# Mutating a nanobody against a Flavobacterium DUF4890 protein

The target, a DUF4890 domain-containing protein from Flavobacterium: MKNLFATLFAFCISFTAVQAQEKTADKAPQEKTMSKEEKEAAKAKKEADLQEAFKVAGLTAEEQQLVRKSAAARSAFSRKLKEDTSLSDEERKAKDREFVISENDNLKEKLGDEKFKAFKGAQKAQKAQKEAAQPK

The starting nanobody (VHH): EVQLVESGGGVVQPGGSLRLSCAASGFTFSDSNMSWVRQAPGKGPEWVSSIITGGNYTMYADSVKGRFTISRDNSKNTLYLQMNSLRPEDTALYYCAKDNEYDWGFDRSSQGTLVTVSS

Computed backbone of the complex, before any changes:
């Protein structure tokens, strides 16, 4: 049996549908039983990665706050979409994508092209490195 | 239009070295984040390395860290990958990619150059 650890990115391509042929009652527990230490380490790693990306892009404290505010708004919007039971999965993904694009355009305007490009480049490389480090 | 042309691949024995080049045209090379990506036969693409903001910052996949070095020469619009201590698992088609800041992927727009590491 494969060790599949589904990570919820904004990447809502139906890979879970390929791995999970679950059609039964919702018995598939969300195993969020990370220990307190594992949760703290994950939070620290996420923060360290963010600080590295800030450094790479040379963001000022104010620019860093803009990034954090945008990330918080994105998370809040994503939660709101998940709570709206009137939306299909496709509608939810479309609205989420539109919001992400709008937030990225705003950050690009506020940071300028060079800083935005460097920040996103660092985050893209960090994401790719995390995926490459996935255990087999 | 963006054009990327890789060269420098070949067949080497384990422990050997190769230097890959990627000639770029059709965009402002010095302003672009650039990456190397590899794809082994029958497998999906794997990110190898990125050079960010004109060379001030480099990042590497853990599997190549300490063995590979990414660099660029903006006067020649050329990206490089120096590969040392090559291993059989480094066998792949290598291609360079220009960063798209709105996309998480590394789009392939070139044929790449083949690296085969075998005894």
């Amino acid at each position: 049996m494969k060790n599949l650890f589904a990570t919820l990115f904004a990447f809502c391509i139906s890979f879970t549908a390929v791995q999970a042929q679950e059609k039964t009652a919702d018995k598939a527990p969300q195993e969020k039983t990370m220990s307190k230490e594992e949760k703290e380490a994950a939070k620290a790693k996420k923060e360290a990665d963010l600080q590295e990306a800030f450094k790479v892009a040379g963001l000022t404290a104010e620019e860093q706050q803009l990034v954090r505010k945008s990330a918080a708004a994105r998370s809040a919007f994503s939660r709101k979409l998940k709570e709206d039971t009137s939306l299909s999965d496709e509608e939810r993904k479309a609205k989420d994508r539109e919001f992400v694009i709008s937030e990225n355009d705003n950050l690009k305007e506020k940071l300028g092209d060079e800083k935005f490009k460097a920040f996103k480049g660092a985050q893209k490389a960090q994401k790719a490195q995390k995926e490459a480090a996935q255990p087999k | 239009e963006v054009q990327l042309v890789e060269s420098g691949g070949g067949v080497v024995q384990p422990g050997g070295s190769l230097r890959l080049s990627c000639a770029a045209s059709g965009f402002t090379f010095s302003d672009s984040n650039m990456s190397w990506v590899r794809q082994a036969p029958g497998k999906g693409p794997e990110w190898v390395s990125s050079i960010i903001t004109g060379g001030n910052y480099t990042m590497y996949a853990d599997s190549v860290k300490g063995r590979f070095t990414i660099s660029r020469d903006n006067s020649k619009n050329t990206l490089y990958l120096q590969m040392n201590s090559l291993r059989p698992e480094d066998t792949a088609l290598y291609y360079c990619a220009k960063d798209n800041e709105y996309d998480w992927g590394f789009d392939r727009s070139s044929q790449g150059t083949l690296v085969t590491v075998s005894s």

The site is largely helical, with small residues (A118, G121, A125, A128) lying among lysines (K108, K117, K124, K127), and E52 and V56 alongside. Numbering is sequential along each chain and follows no antibody scheme.

All structures and binding effects here are predicted, not measured. Each step mutates the parent, meaning the best nanobody so far.

## Step 1: T53E/Y102M

Predicted binding after T53E/Y102M is sharply reduced, so the parent stays. In the parent, T53 rests against target A118, while Y102 contacts target N104 and hydrogen-bonds to D105. The variant cannot be placed reliably. Burying a charge or losing the tyrosine hydroxyl could each contribute.

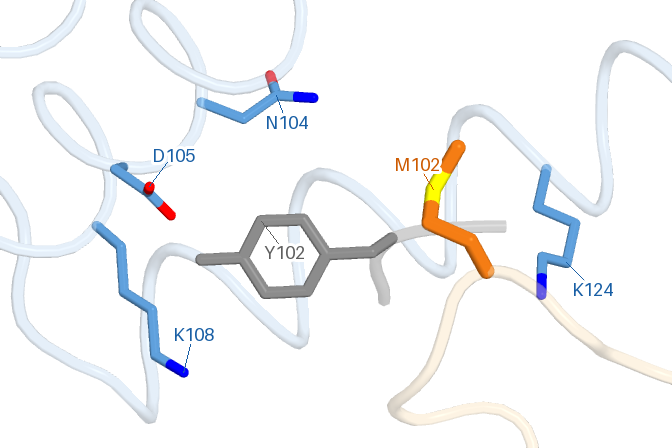
Y102M overlaid on the parent's pose, with the old side chain gray, the new one orange and target N104, D105, K108 and K124 blue. Dashes in these pictures mark polar contacts in a single prediction; the text counts only contacts that most of the models share.

## Step 2: Y102K/F106D

Swapping in Y102K/F106D is expected to leave a far weaker binder, and both are dropped. No dependable pose emerges. The pair removes two aromatic rings, Y102 beside target N104 and D105, and F106 against target K124 and A128. Charged replacements may cover those surfaces poorly.

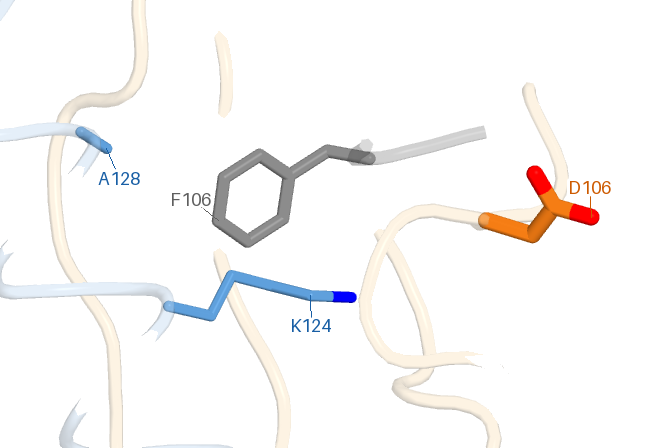
F106D overlaid on the parent's pose, near target K124 and A128.

## Step 3: W104D

The computed outlook for W104D is positive, and the variant becomes the parent. Tryptophan lies against target K124 and K127. Aspartate keeps the K127 contact and makes it a salt bridge. Binder D103 also gains a salt bridge to K124, and binder M59 reaches target Q129. A small acid plausibly suits these lysines better than a bulky ring.

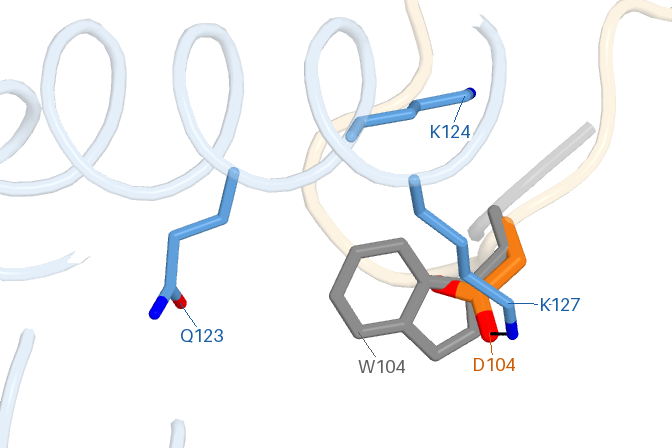
W104D with target Q123, K124 and K127.

## Step 4: S50R/Y57W

In modelled binding, S50R/Y57W falls far behind the parent and is discarded. S50 only grazes target A125, while Y57 lies against target E52, V56 and A122. Both replacements are larger and may crowd the interface, but there is no trustworthy pose to confirm this.

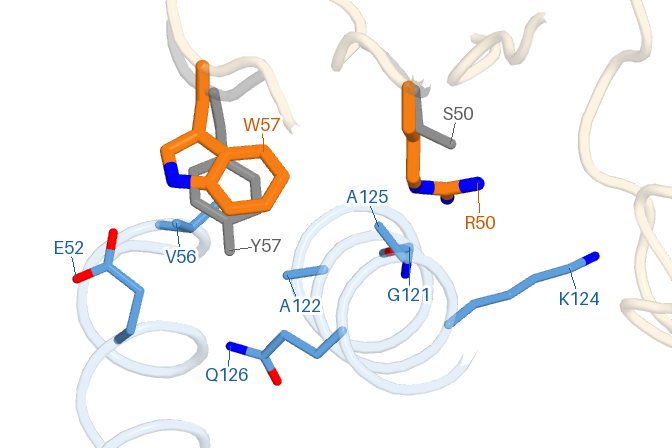
S50R/Y57W overlaid on the parent's pose, near target E52, V56, A122 and A125.

## Step 5: D31Q/Y102E

The D31Q/Y102E variant is predicted to bind about equally, so the parent stays. Position 31 skims target K117 either way. In this parent Y102 only brushes target D105, K108 and F116, which may be why glutamate can lose touch without an evident cost.

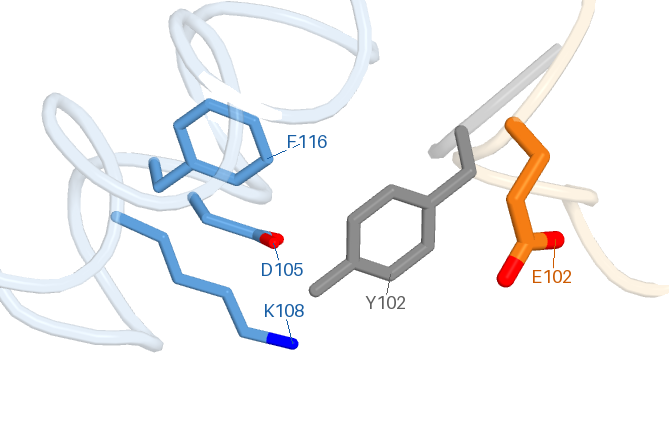
Y102E with target D105, K108 and F116.

## Step 6: G105L

Computed binding after G105L is unchanged, and glycine is kept. Both residues hydrogen-bond to target K124 through their backbone. Such a bond needs no particular side chain, and leucine adds no new contact.

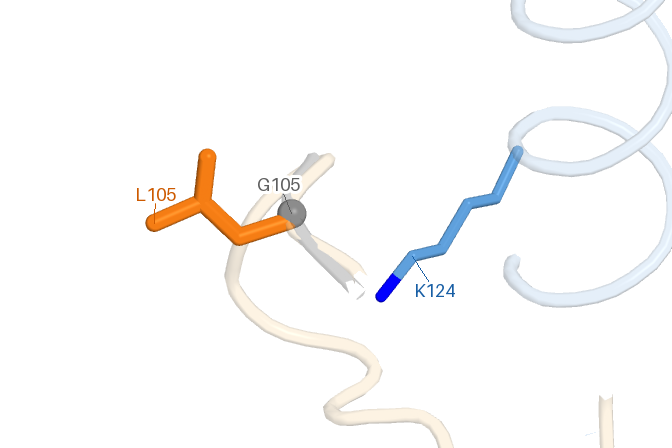
G105L beside target K124, with the parent overlaid on the new pose.

## Step 7: E101D/F106W

Introducing E101D/F106W is expected to weaken binding, so neither is kept. Shortening E101 trades contacts with target F116 and K117 for a salt bridge to target K108. Where F106 meets target K124 and A128, tryptophan only grazes K124. The nanobody shifts, and its D103 and D104 lose their salt bridges, which may outweigh the new one.

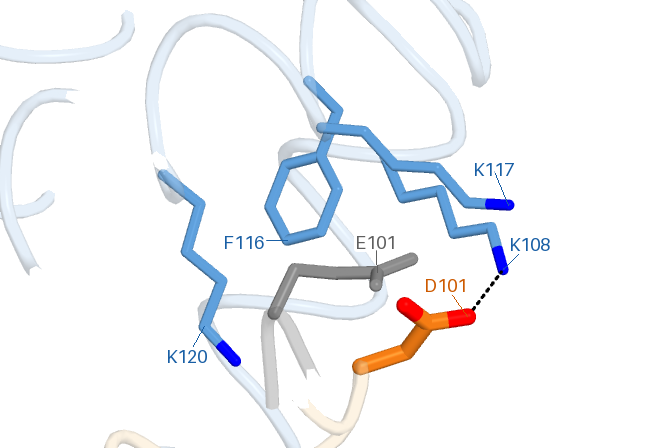
E101D with target K108, F116, K117 and K120.

## Step 8: G55S/E101D

The predicted outlook for G55S/E101D is neutral, leaving the parent in place. Unlike glycine, S55 hydrogen-bonds to the backbone of target V56, and binder Y57 gains a bond to target E52. D101 keeps target K117 but loses F116. Tolerance of E101D here casts suspicion on F106W in step 7, though G55S could be masking a cost.

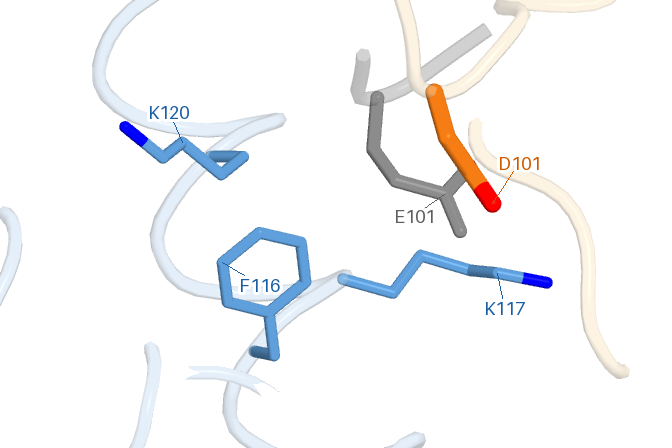
E101D with target F116, K117 and K120.

## Step 9: N100S/D103Y

In modelled binding, N100S/D103Y is neither a gain nor a loss, and is not adopted. Both positions keep their backbone bonds to target K124. In a shifted pose, Y103 reaches target V100, and binder Y57, E101 and Y102 add contacts. However, the salt bridges from binder positions 99 and 103 to K124 disappear, along with F106's packing. The changes appear to cancel.

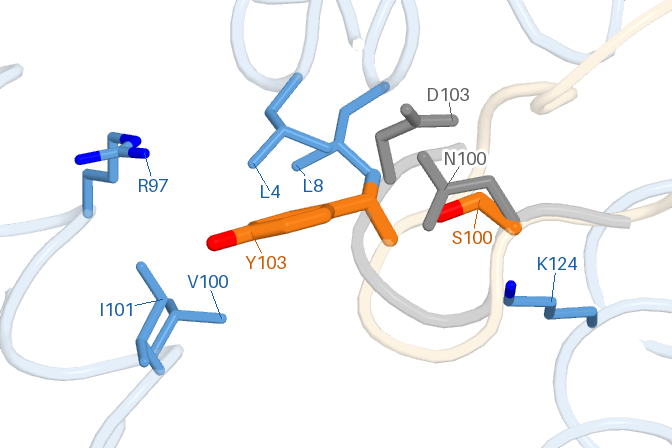
N100S/D103Y near target V100, I101 and K124, with the parent overlaid on the new pose.

## Step 10: Y102I/D104K

The Y102I/D104K variant is predicted to bind far worse and is dropped. Its placement is uncertain. Y102 makes only light contacts in the parent, whereas D104 pairs with target K127. Putting a lysine there suggests charge repulsion, although isoleucine may share the blame.

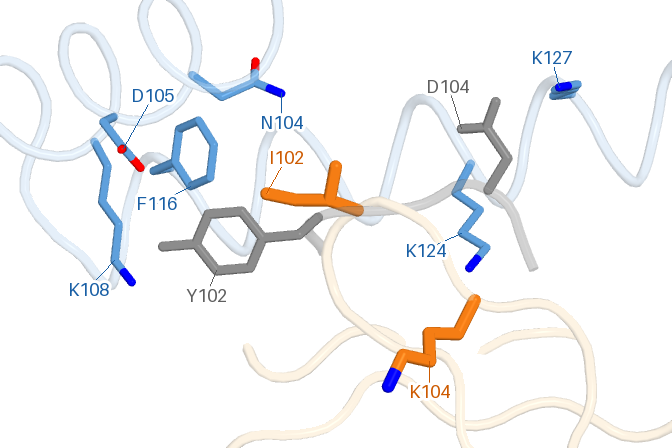
Y102I/D104K with target D105, K108, K124 and K127.

## Step 11: S50V

Predicted binding after S50V is reduced, so serine stays. Valine sits against target A125, which serine hardly reaches, but binder M59 loses its contact with target Q129. The branched side chain may disturb the neighbouring fit: closer contact at one position need not help overall.

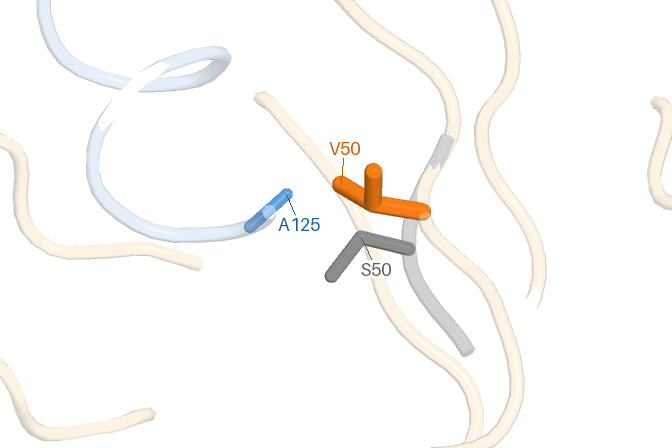
S50V with target A125.

## Step 12: G55S/D103T

Swapping in G55S/D103T is expected to give a stronger binder, which becomes the parent. S55 adds a light touch on target V56. T103 gives up the salt bridge to target K124 but keeps the backbone bond. Binder Y57 gains a hydrogen bond to target E52, while binder E101 and Y102 meet target K120 and N104, respectively. These scattered gains may explain the result, though neither mutation is tested alone.

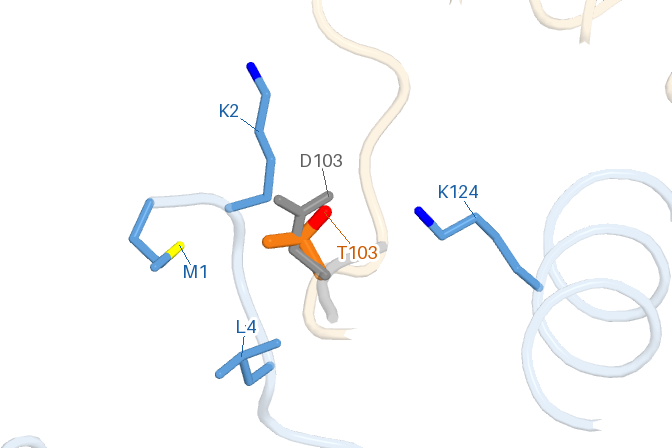
D103T with target M1, K2, L4 and K124.

## Step 13: G105V/F106D

The computed outlook for G105V/F106D is negative, and the parent stands. V105 loses the backbone bond to target K124. D106 forms a salt bridge with that lysine in place of phenylalanine's packing against it and A128, and binder W47 loses target A125. The new charge pair apparently cannot repay these losses.

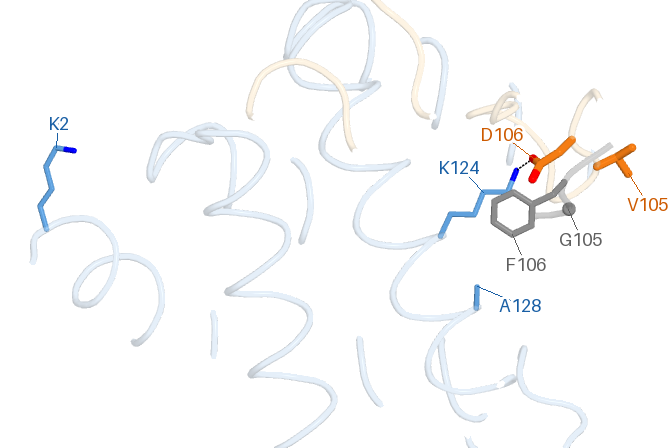
G105V/F106D with target K2, K124 and A128.

## Step 14: T53I/D107Y

In predicted binding, T53I/D107Y improves on the parent, and both are carried forward. T53 only skims target K117 and A118 in the parent, whereas isoleucine nestles against both and E114. The backbone of binder D31 also gains a hydrogen bond to K117. Position 107 makes no lasting contact either way, so nonpolar packing at 53 is the likelier, though unproven, cause.

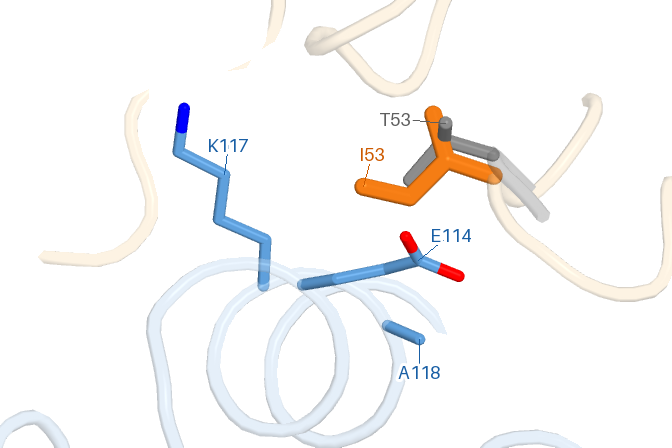
T53I with target E114, K117 and A118.

## Step 15: I52W

The I52W variant is predicted to bind far worse, so isoleucine stays. I52 fits against target V56, A118, G121 and A122. Tryptophan keeps these, reaches A125 and hydrogen-bonds to the A118 backbone, but the pose moves and binder I53 loses A118. The ring is probably too bulky for so close an approach to the helix.

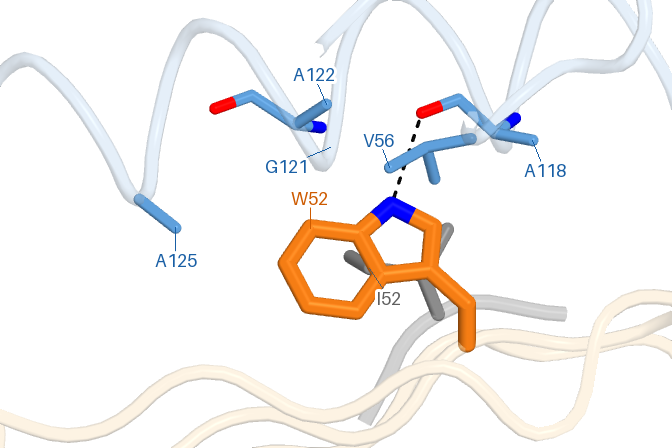
I52W with target V56, A118, G121, A122 and A125.

## The T53I/G55S/D103T/W104D/D107Y design

The best design, predicted to bind far better than the start: EVQLVESGGGVVQPGGSLRLSCAASGFTFSDSNMSWVRQAPGKGPEWVSSIIIGSNYTMYADSVKGRFTISRDNSKNTLYLQMNSLRPEDTALYYCAKDNEYTDGFYRSSQGTLVTVSS

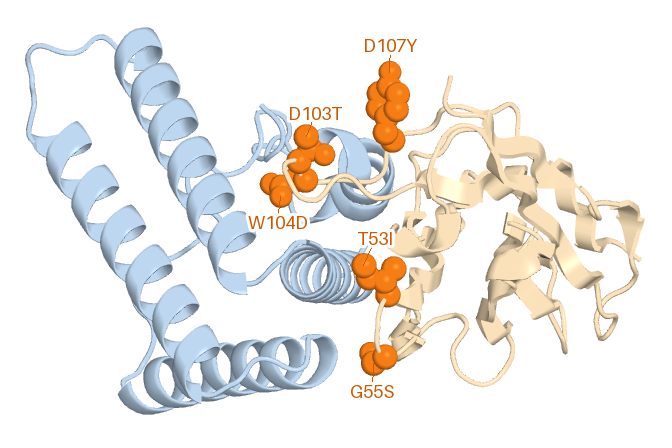
The final complex, with the target pale blue, the nanobody pale orange and side chains that differ from the start as orange spheres.

## What this target wants

The predictions favor moderately sized nonpolar side chains against the target's small helical residues. Binder I52 and I53 cover the area around target A118, while W47, M59 and F106 cover the stretch from target A125 to Q129. Binder S55 and Y57 add hydrogen bonds to target V56 and E52.

At the target's lysines, they favor well-placed acids: binder D99 with K124, E101 with K108 and, best supported, D104 with K127. Target K124 also bonds to the binder backbone at 100, 103 and 105, where some side-chain variation is tolerated.

They argue against extra bulk at binder positions 50 and 52. With less certainty, since these mutations come in pairs, they also disfavor an acid at 53, tryptophan at 57, a positive charge at 104 and replacing F106.